Scientist: The target is a TraR/DksA C4-type zinc finger protein from Actinomycetes: MQDAPQEPARADVERHLADRCEQAAALETSLAADLDAIIRSSVGANADDEHDPEGSTIAFERAQVQALLEQARARRAELSRAMERVRDGSYGTCVSCGQQIAGERLEARPSVPTCIRCAR

The starting minibinder, 85 residues long, is: SEEDRIIEKLKQQIQLLKRLVRKNKKKGWWEFVAEYILEFLDDHFADDEEVAKMIKKIKELYKEGNPEKVVEAFEELLEYLEKNQ

A model of the two together, with the target as the first chain:
């Protein structure tokens, strides 16, 4: 009876995924606001930055915030798709190869979509 | 090589984390990057027994909420990988 004890854990997993999804959405909002602020400040400050060897500092910070925002969006999407897999009964199955994801891996990363071999 | 590219990406993420910790102005940003690095390490270096020990230590430091110690531990792990890869 490999999965009989997982019915109570299923509700806990879904709640945990939902909490993490809310956290990712809040992070997205914060990053989007910071990106907007960086863009707005570059209109007023970039004339000076073009003559500064560290003028690339504003462009570097913008790129960092953009990369973080993309990562946060991907995390939220991963969490949402994991919740869908819980609801449709496919949670725990690697989306890439169809094998079971190790229990220890799911315990550490409940939203992970792939087994360790298919992860990159 | 592919291993070199993986280690270079790890280094870039640790440098980003270090910068975020020094600024310490934004809720949840350093935690998010630290979690990304831990997942990255699990995906690429899980078979290395020493890395697994270091990951466990870093997760404990992360739970304690001490970002400076988390950065230091990631830097130690990077040094290990650069010497042994």
């Amino acid at each position: 009876m490999q999965d009989a004890p997982q019915e109570p854990a299923r509700a806990d997993v879904e709640r945990h995924l939902a909490d993490r999804c809310e956290q990712a959405a809040a992070l997205e909002t914060s990053l989007a606001a910071d990106l907007d602020a960086i863009i707005r400040s570059s209109v007023g400050a970039n004339a000076d930055d073009e003559h500064d060897p560290e003028g690339s500092t504003i462009a570097f910070e913008r790129a960092q915030v953009q990369a973080l925002l993309e990562q946060a969006r991907a995390r939220r999407a991963e969490l949402s798709r994991a919740m869908e897999r819980v609801r449709d009964g496919s949670y725990g199955t690697c989306v890439s190869c169809g094998q079971q994801i190790a229990g220890e891996r799911l315990e550490a990363r409940p939203s992970v979509p792939t087994c360790i071999r298919c992860a990159r | 090589s592919e291993e070199d590219r993986i280690i270079e990406k790890l280094k870039q993420q640790i440098q980003l984390l270090k910068r975020l910790v020094r600024k310490n102005k934004k809720k949840g940003w350093w935690e998010f990057v630290a979690e990304y690095i831990l997942e990255f390490l699990d995906d690429h270096f899980a078979d290395d027994e020493e890395v697994a020990k270091m990951i466990k230590k870093i997760k404990e430091l992360y739970k304690e909420g001490n970002p400076e110690k988390v950065v230091e531990a990631f830097e130690e792990l990077l040094e290990y990988l650069e010497k042994n890869q």

How does it sit?

Colleague: Structures and binding outcomes here are all computed, not measured. The binder's first helix lies against target Glu61, Gln64 and Leu68. Its second runs from target Leu27 and Leu31 toward Arg75, Arg105 and Arg109.

Scientist: Binder Asp43, on the second helix, forms salt bridges with target Arg105 and Arg109 and touches Ala119. Would p.Asp43Arg make the binder better?

Colleague: Probably not; it looks far worse, with no reliable pose. A positive charge facing two arginines likely turns attraction into repulsion.

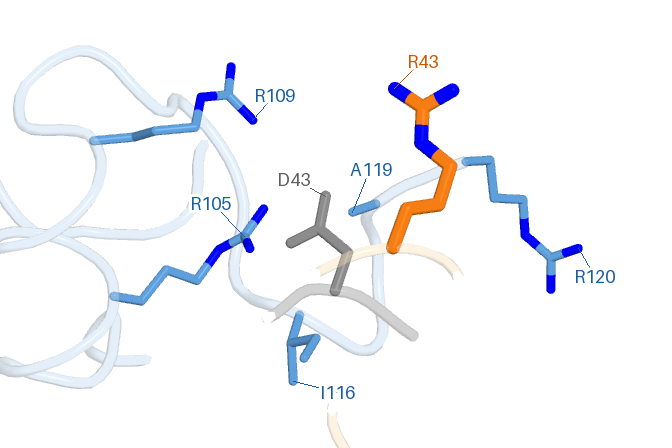
The p.Asp43Arg site near target Arg105 and Arg109, with the old side chain gray, the new orange and target residues blue. These views use one predicted model apiece and draw its polar contacts as dashes; the description keeps to bonds found in a majority of the models.

Scientist: Nearby, binder Glu39 pairs with target Arg75 and Arg109. Does binding get worse or better with p.Glu39Arg + p.Asp43Ser?

Colleague: Much worse, most likely, and the placement is uncertain. Both acids facing the arginines are gone, though their shares can't be separated.

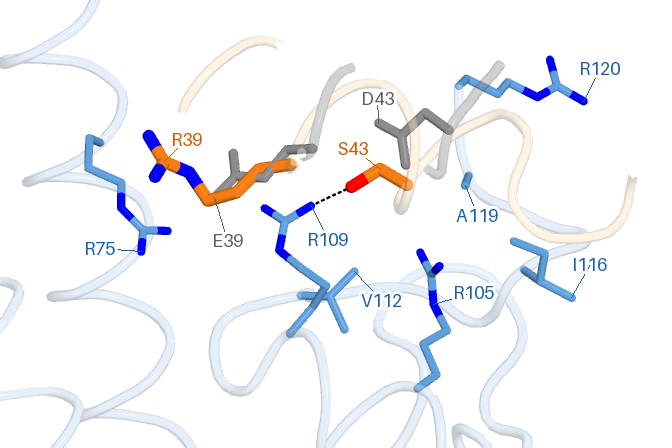
The p.Glu39Arg + p.Asp43Ser sites with target Arg75, Arg105 and Arg109.

Scientist: Binder Arg19, on the first helix, pairs with target Glu61, while second-helix Asp42 grazes target Ile116. Good or bad for binding: p.Arg19Leu + p.Asp42Tyr?

Colleague: Neither, by prediction. Leu19 only brushes target Gln64, and Tyr42 rests against Arg105 and Ile116. Either the salt bridge matters little or the tyrosine compensates.

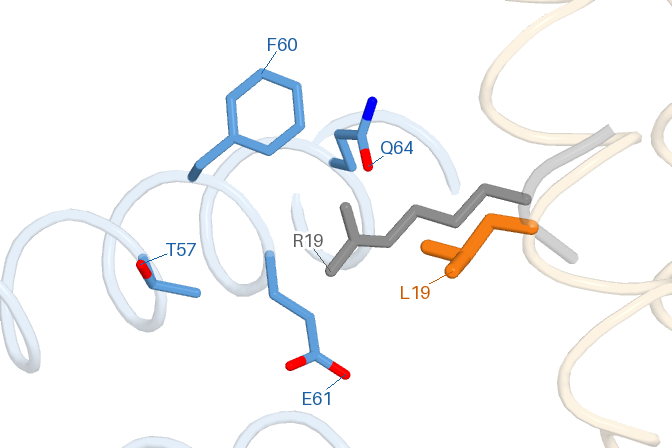
The p.Arg19Leu site with target Glu61 and Gln64.

Scientist: Binder Gln13, on the first helix, skims target Gln71. Second-helix Phe32 nestles among target Leu27, Gln71, Ala72 and Arg75. Does p.Gln13Ala + p.Phe32Thr strengthen binding?

Colleague: No, predicted binding weakens greatly, with no dependable pose. Threonine probably can't fill the ring's space, but losing Gln13 may contribute too.

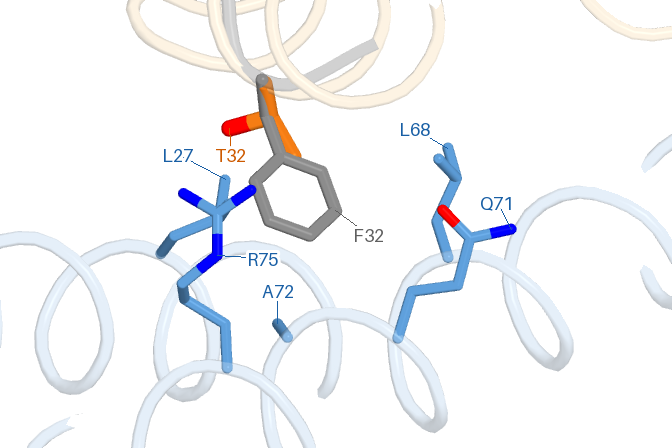
The p.Phe32Thr variant laid onto the earlier pose, with target Leu27, Gln71, Ala72 and Arg75.

Scientist: Back to binder Asp43 and its two salt bridges. Before I order p.Asp43Asn, does it hurt binding?

Colleague: Yes, modelled binding suffers badly. Asn43 hydrogen-bonds to target Arg105 and Arg109, and binder Asp42 now pairs with Arg105. Since the shape hardly changes, the charge at 43 seems to be what counts.

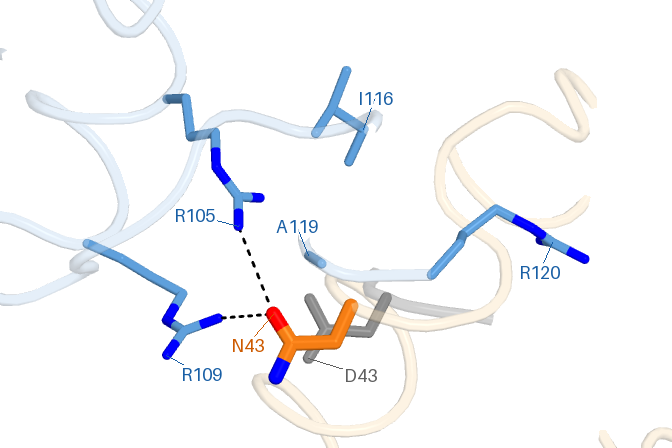
The p.Asp43Asn site with target Arg105, Arg109 and Ala119.

Scientist: Binder Lys26, in the loop between those helices, has no lasting target contact. Does p.Lys26Arg make the binder stick better?

Colleague: No, predicted binding stays roughly where it was. Arg26 pairs with target Asp34, but exposed salt bridges often add little. The starting design remains the current lead.

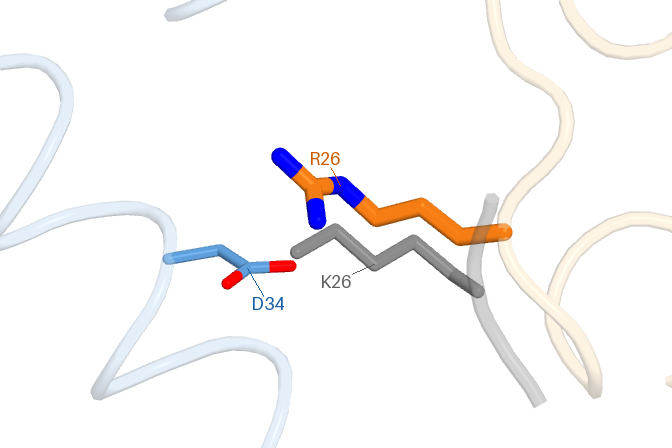
The p.Lys26Arg site with target Asp34.

Scientist: Take binder Arg19 again, paired with target Glu61. Would p.Arg19Asp make the binder better?

Colleague: Probably, yes, and it becomes the current lead. Asp19 gives up the salt bridge and hydrogen-bonds to target Gln64. A short polar side chain may suit this spot, as leucine offered no such bond, though the contacts don't fully explain the gain.

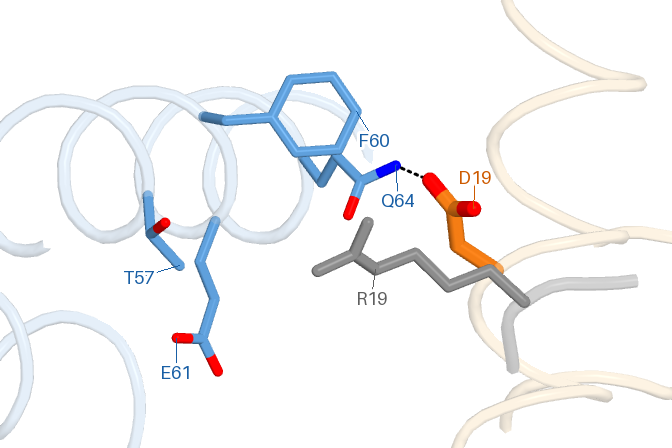
The p.Arg19Asp site with target Glu61 and Gln64.

Scientist: Binder Glu35, on the second helix, pairs with target Arg20. Is binding worse or better with p.Glu35Arg?

Colleague: Worse, most likely. Arg35 puts like charge beside target Arg20, and binder Glu39 trades its bridge with Arg109 for one with Arg20. Repulsion seems to unsettle the neighboring pairs.

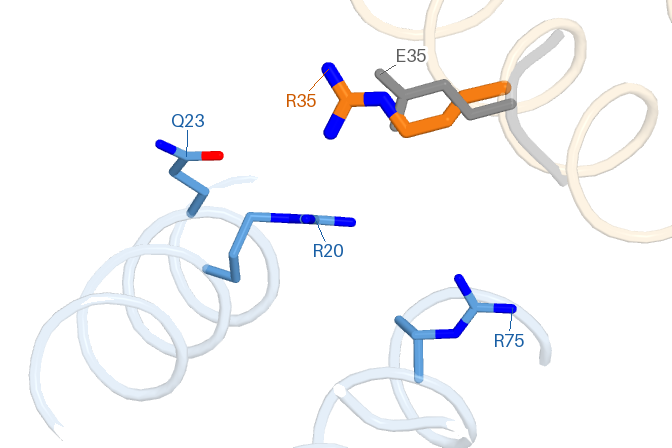
The p.Glu35Arg site with target Arg20 and Arg75.

Scientist: Good or bad for binding: p.Asp43Met, at the acid bridging target Arg105 and Arg109?

Colleague: Very bad, in the prediction, with no trustworthy pose. A hydrophobic chain apparently can't stand in for the negative charge.

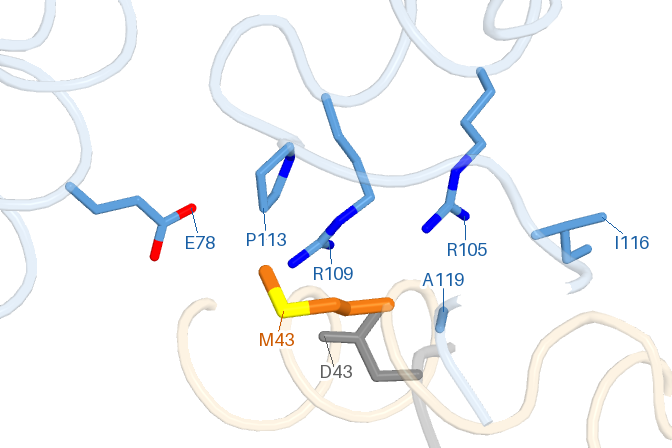
The p.Asp43Met site with target Arg105, Arg109 and Ala119.

Scientist: Binder Tyr36, on the second helix, leans on target Gln71. Does p.Tyr36Glu bind more strongly than the current lead?

Colleague: No, computed binding about matches it, so the lead stands. Glu36 pairs with target Arg75, while binder Leu16 loses touch with target Leu68. The gain and losses may cancel.

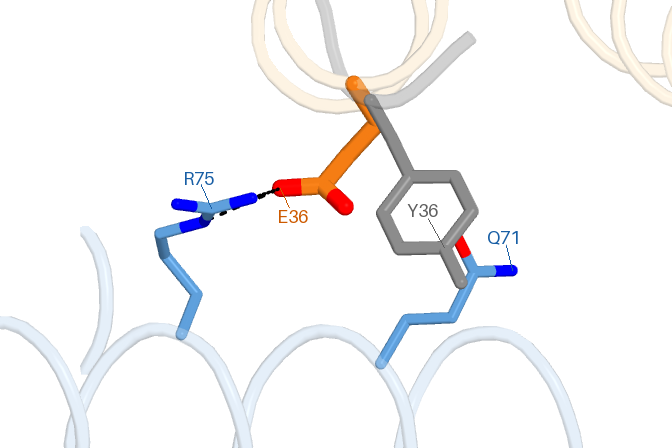
The p.Tyr36Glu site with target Gln71 and Arg75.

Scientist: Binder Trp29, early in the second helix, covers target Leu27, Leu31 and Asp34. Before I order p.Trp29Arg, does it hurt?

Colleague: No, it's predicted to help, and joins Asp19 in the current lead. Arg29 still touches target Leu31, hydrogen-bonds to Ser30 and forms a salt bridge with Asp34. Its long stem and charged tip likely suit this partly greasy, partly polar patch. The gain comes despite binder Lys25 losing target Glu61 and binder Tyr36 losing Gln71.

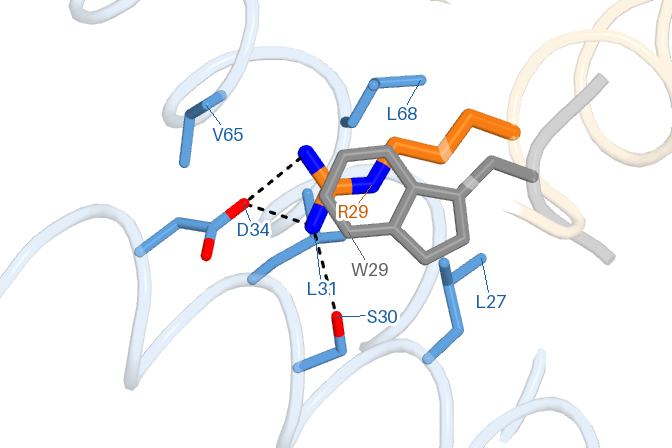
The p.Trp29Arg site with target Leu27, Ser30, Leu31 and Asp34.

Scientist: In this lead, binder Gln13 hydrogen-bonds to target Gln71. Does p.Gln13Leu make it stick better?

Colleague: No, predicted binding gets much worse. Leu13 makes only glancing contact with Gln71. The lost hydrogen bond is a plausible cause, though the drop is large for one bond.

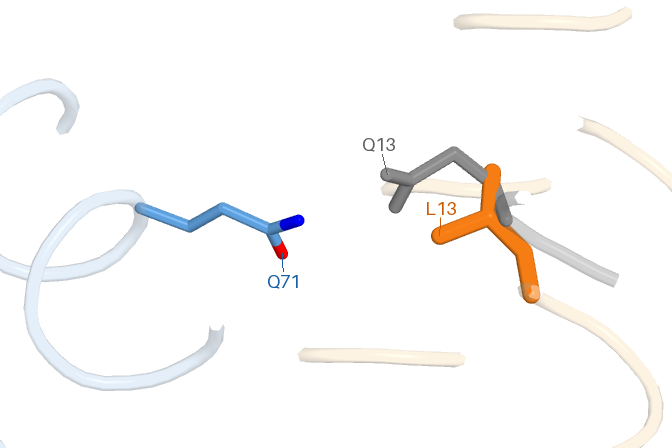
The p.Gln13Leu site with target Gln71.

Scientist: Binder Glu39 and Asp43 still pair with target Arg75, Arg105 and Arg109. Would p.Glu39Tyr + p.Asp43Tyr make the binder better?

Colleague: Probably not; it looks far worse. Tyr39 hydrogen-bonds to target Glu78 and lies against Arg109, while Tyr43 touches Ala119. Binder Glu35 picks up target Arg75, but binder Asp47 loses Arg120. The new contacts apparently can't repay the missing charge pairs.

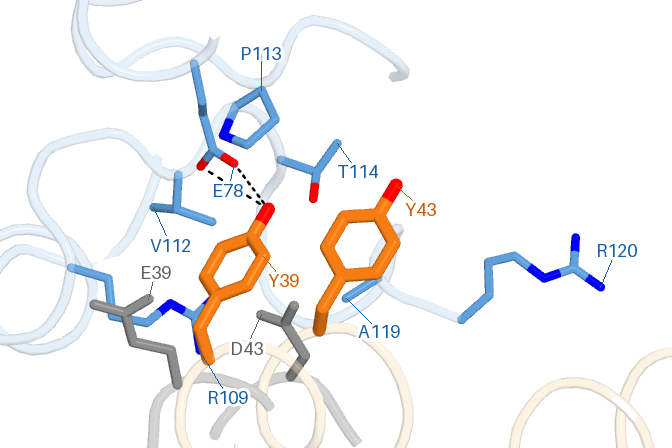
The p.Glu39Tyr + p.Asp43Tyr sites with target Glu78, Arg109 and Ala119.

Scientist: Binder Phe32 sits among target Leu27, Gln71, Ala72 and Arg75. Worse or better with p.Phe32Asn?

Colleague: Much worse, most likely. Asn32 keeps only Leu27. Some contacts appear elsewhere, but binder Glu35 loses target Arg20 and binder Asp43 loses Arg105. The ring probably seats the whole helix, which also fits the threonine round.

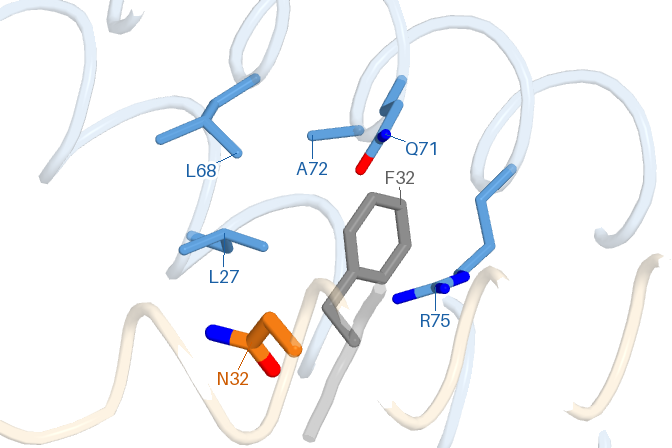
The p.Phe32Asn site with target Leu27, Gln71, Ala72 and Arg75.

Scientist: Binder Leu20, on the first helix, touches target Leu68, and second-helix His44 now just grazes target Ala119 and Arg120. Good or bad: p.Leu20Ala + p.His44Arg?

Colleague: Good, by prediction, so both enter the current lead. Neither new residue holds a steady target contact, though binder Tyr36 regains target Gln71. The contacts don't explain the improvement, and neither replacement can be credited alone.

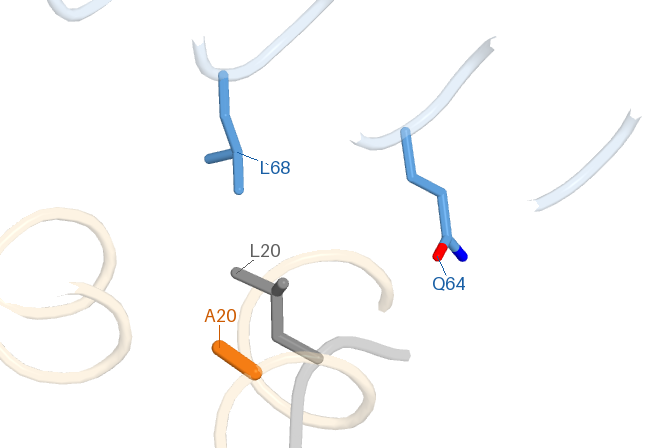
The p.Leu20Ala site with target Gln64 and Leu68.

Scientist: Binder Asp42 lightly touches target Ile116. Does p.Asp42Lys bring stronger binding than the current lead?

Colleague: No, modelled binding weakens. Lys42 meets target Ala108 and neighboring contacts shift, with binder Glu39 losing its bridge to target Arg109 and binder Leu16 leaving Gln64. Extra positive charge near the arginines may be responsible.

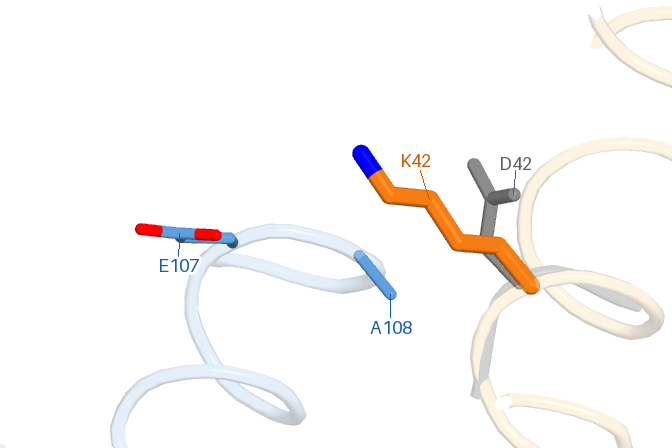
The p.Asp42Lys site with target Glu107 and Ala108, the old binder laid onto the new pose.

Scientist: Which design comes out best?

Colleague: The one carrying p.Arg19Asp + p.Leu20Ala + p.Trp29Arg + p.His44Arg, confidently placed and predicted to bind far better than the start: SEEDRIIEKLKQQIQLLKDAVRKNKKKGRWEFVAEYILEFLDDRFADDEEVAKMIKKIKELYKEGNPEKVVEAFEELLEYLEKNQ

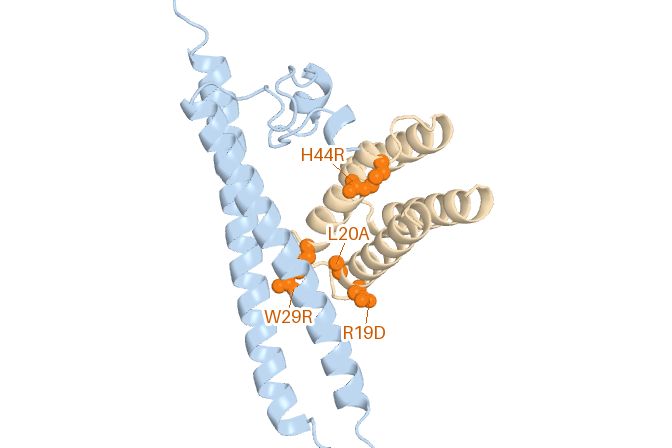
The final complex, target pale blue and binder pale orange, with side chains that differ from the start as orange spheres.

Scientist: So what does this target want from a binder?

Colleague: The predictions favor acids along the second helix, facing the target's arginines: binder Glu35 for Arg20, Glu39 for Arg75 and Arg109, and especially Asp43 for Arg105 and Arg109. Glu39 changes only alongside Asp43, so its own weight is less certain.

They also favor a large hydrophobic ring at binder position 32, glutamine at 13 for target Gln71, a short polar residue like aspartate at 19 near target Gln64, and arginine at 29 for target Ser30, Leu31 and Asp34. Binder positions 26 and 36 look more forgiving.

They argue against removing the charge at 43, putting positive charge at 35 or 42, swapping Phe32 for something small and polar, or making position 13 hydrophobic.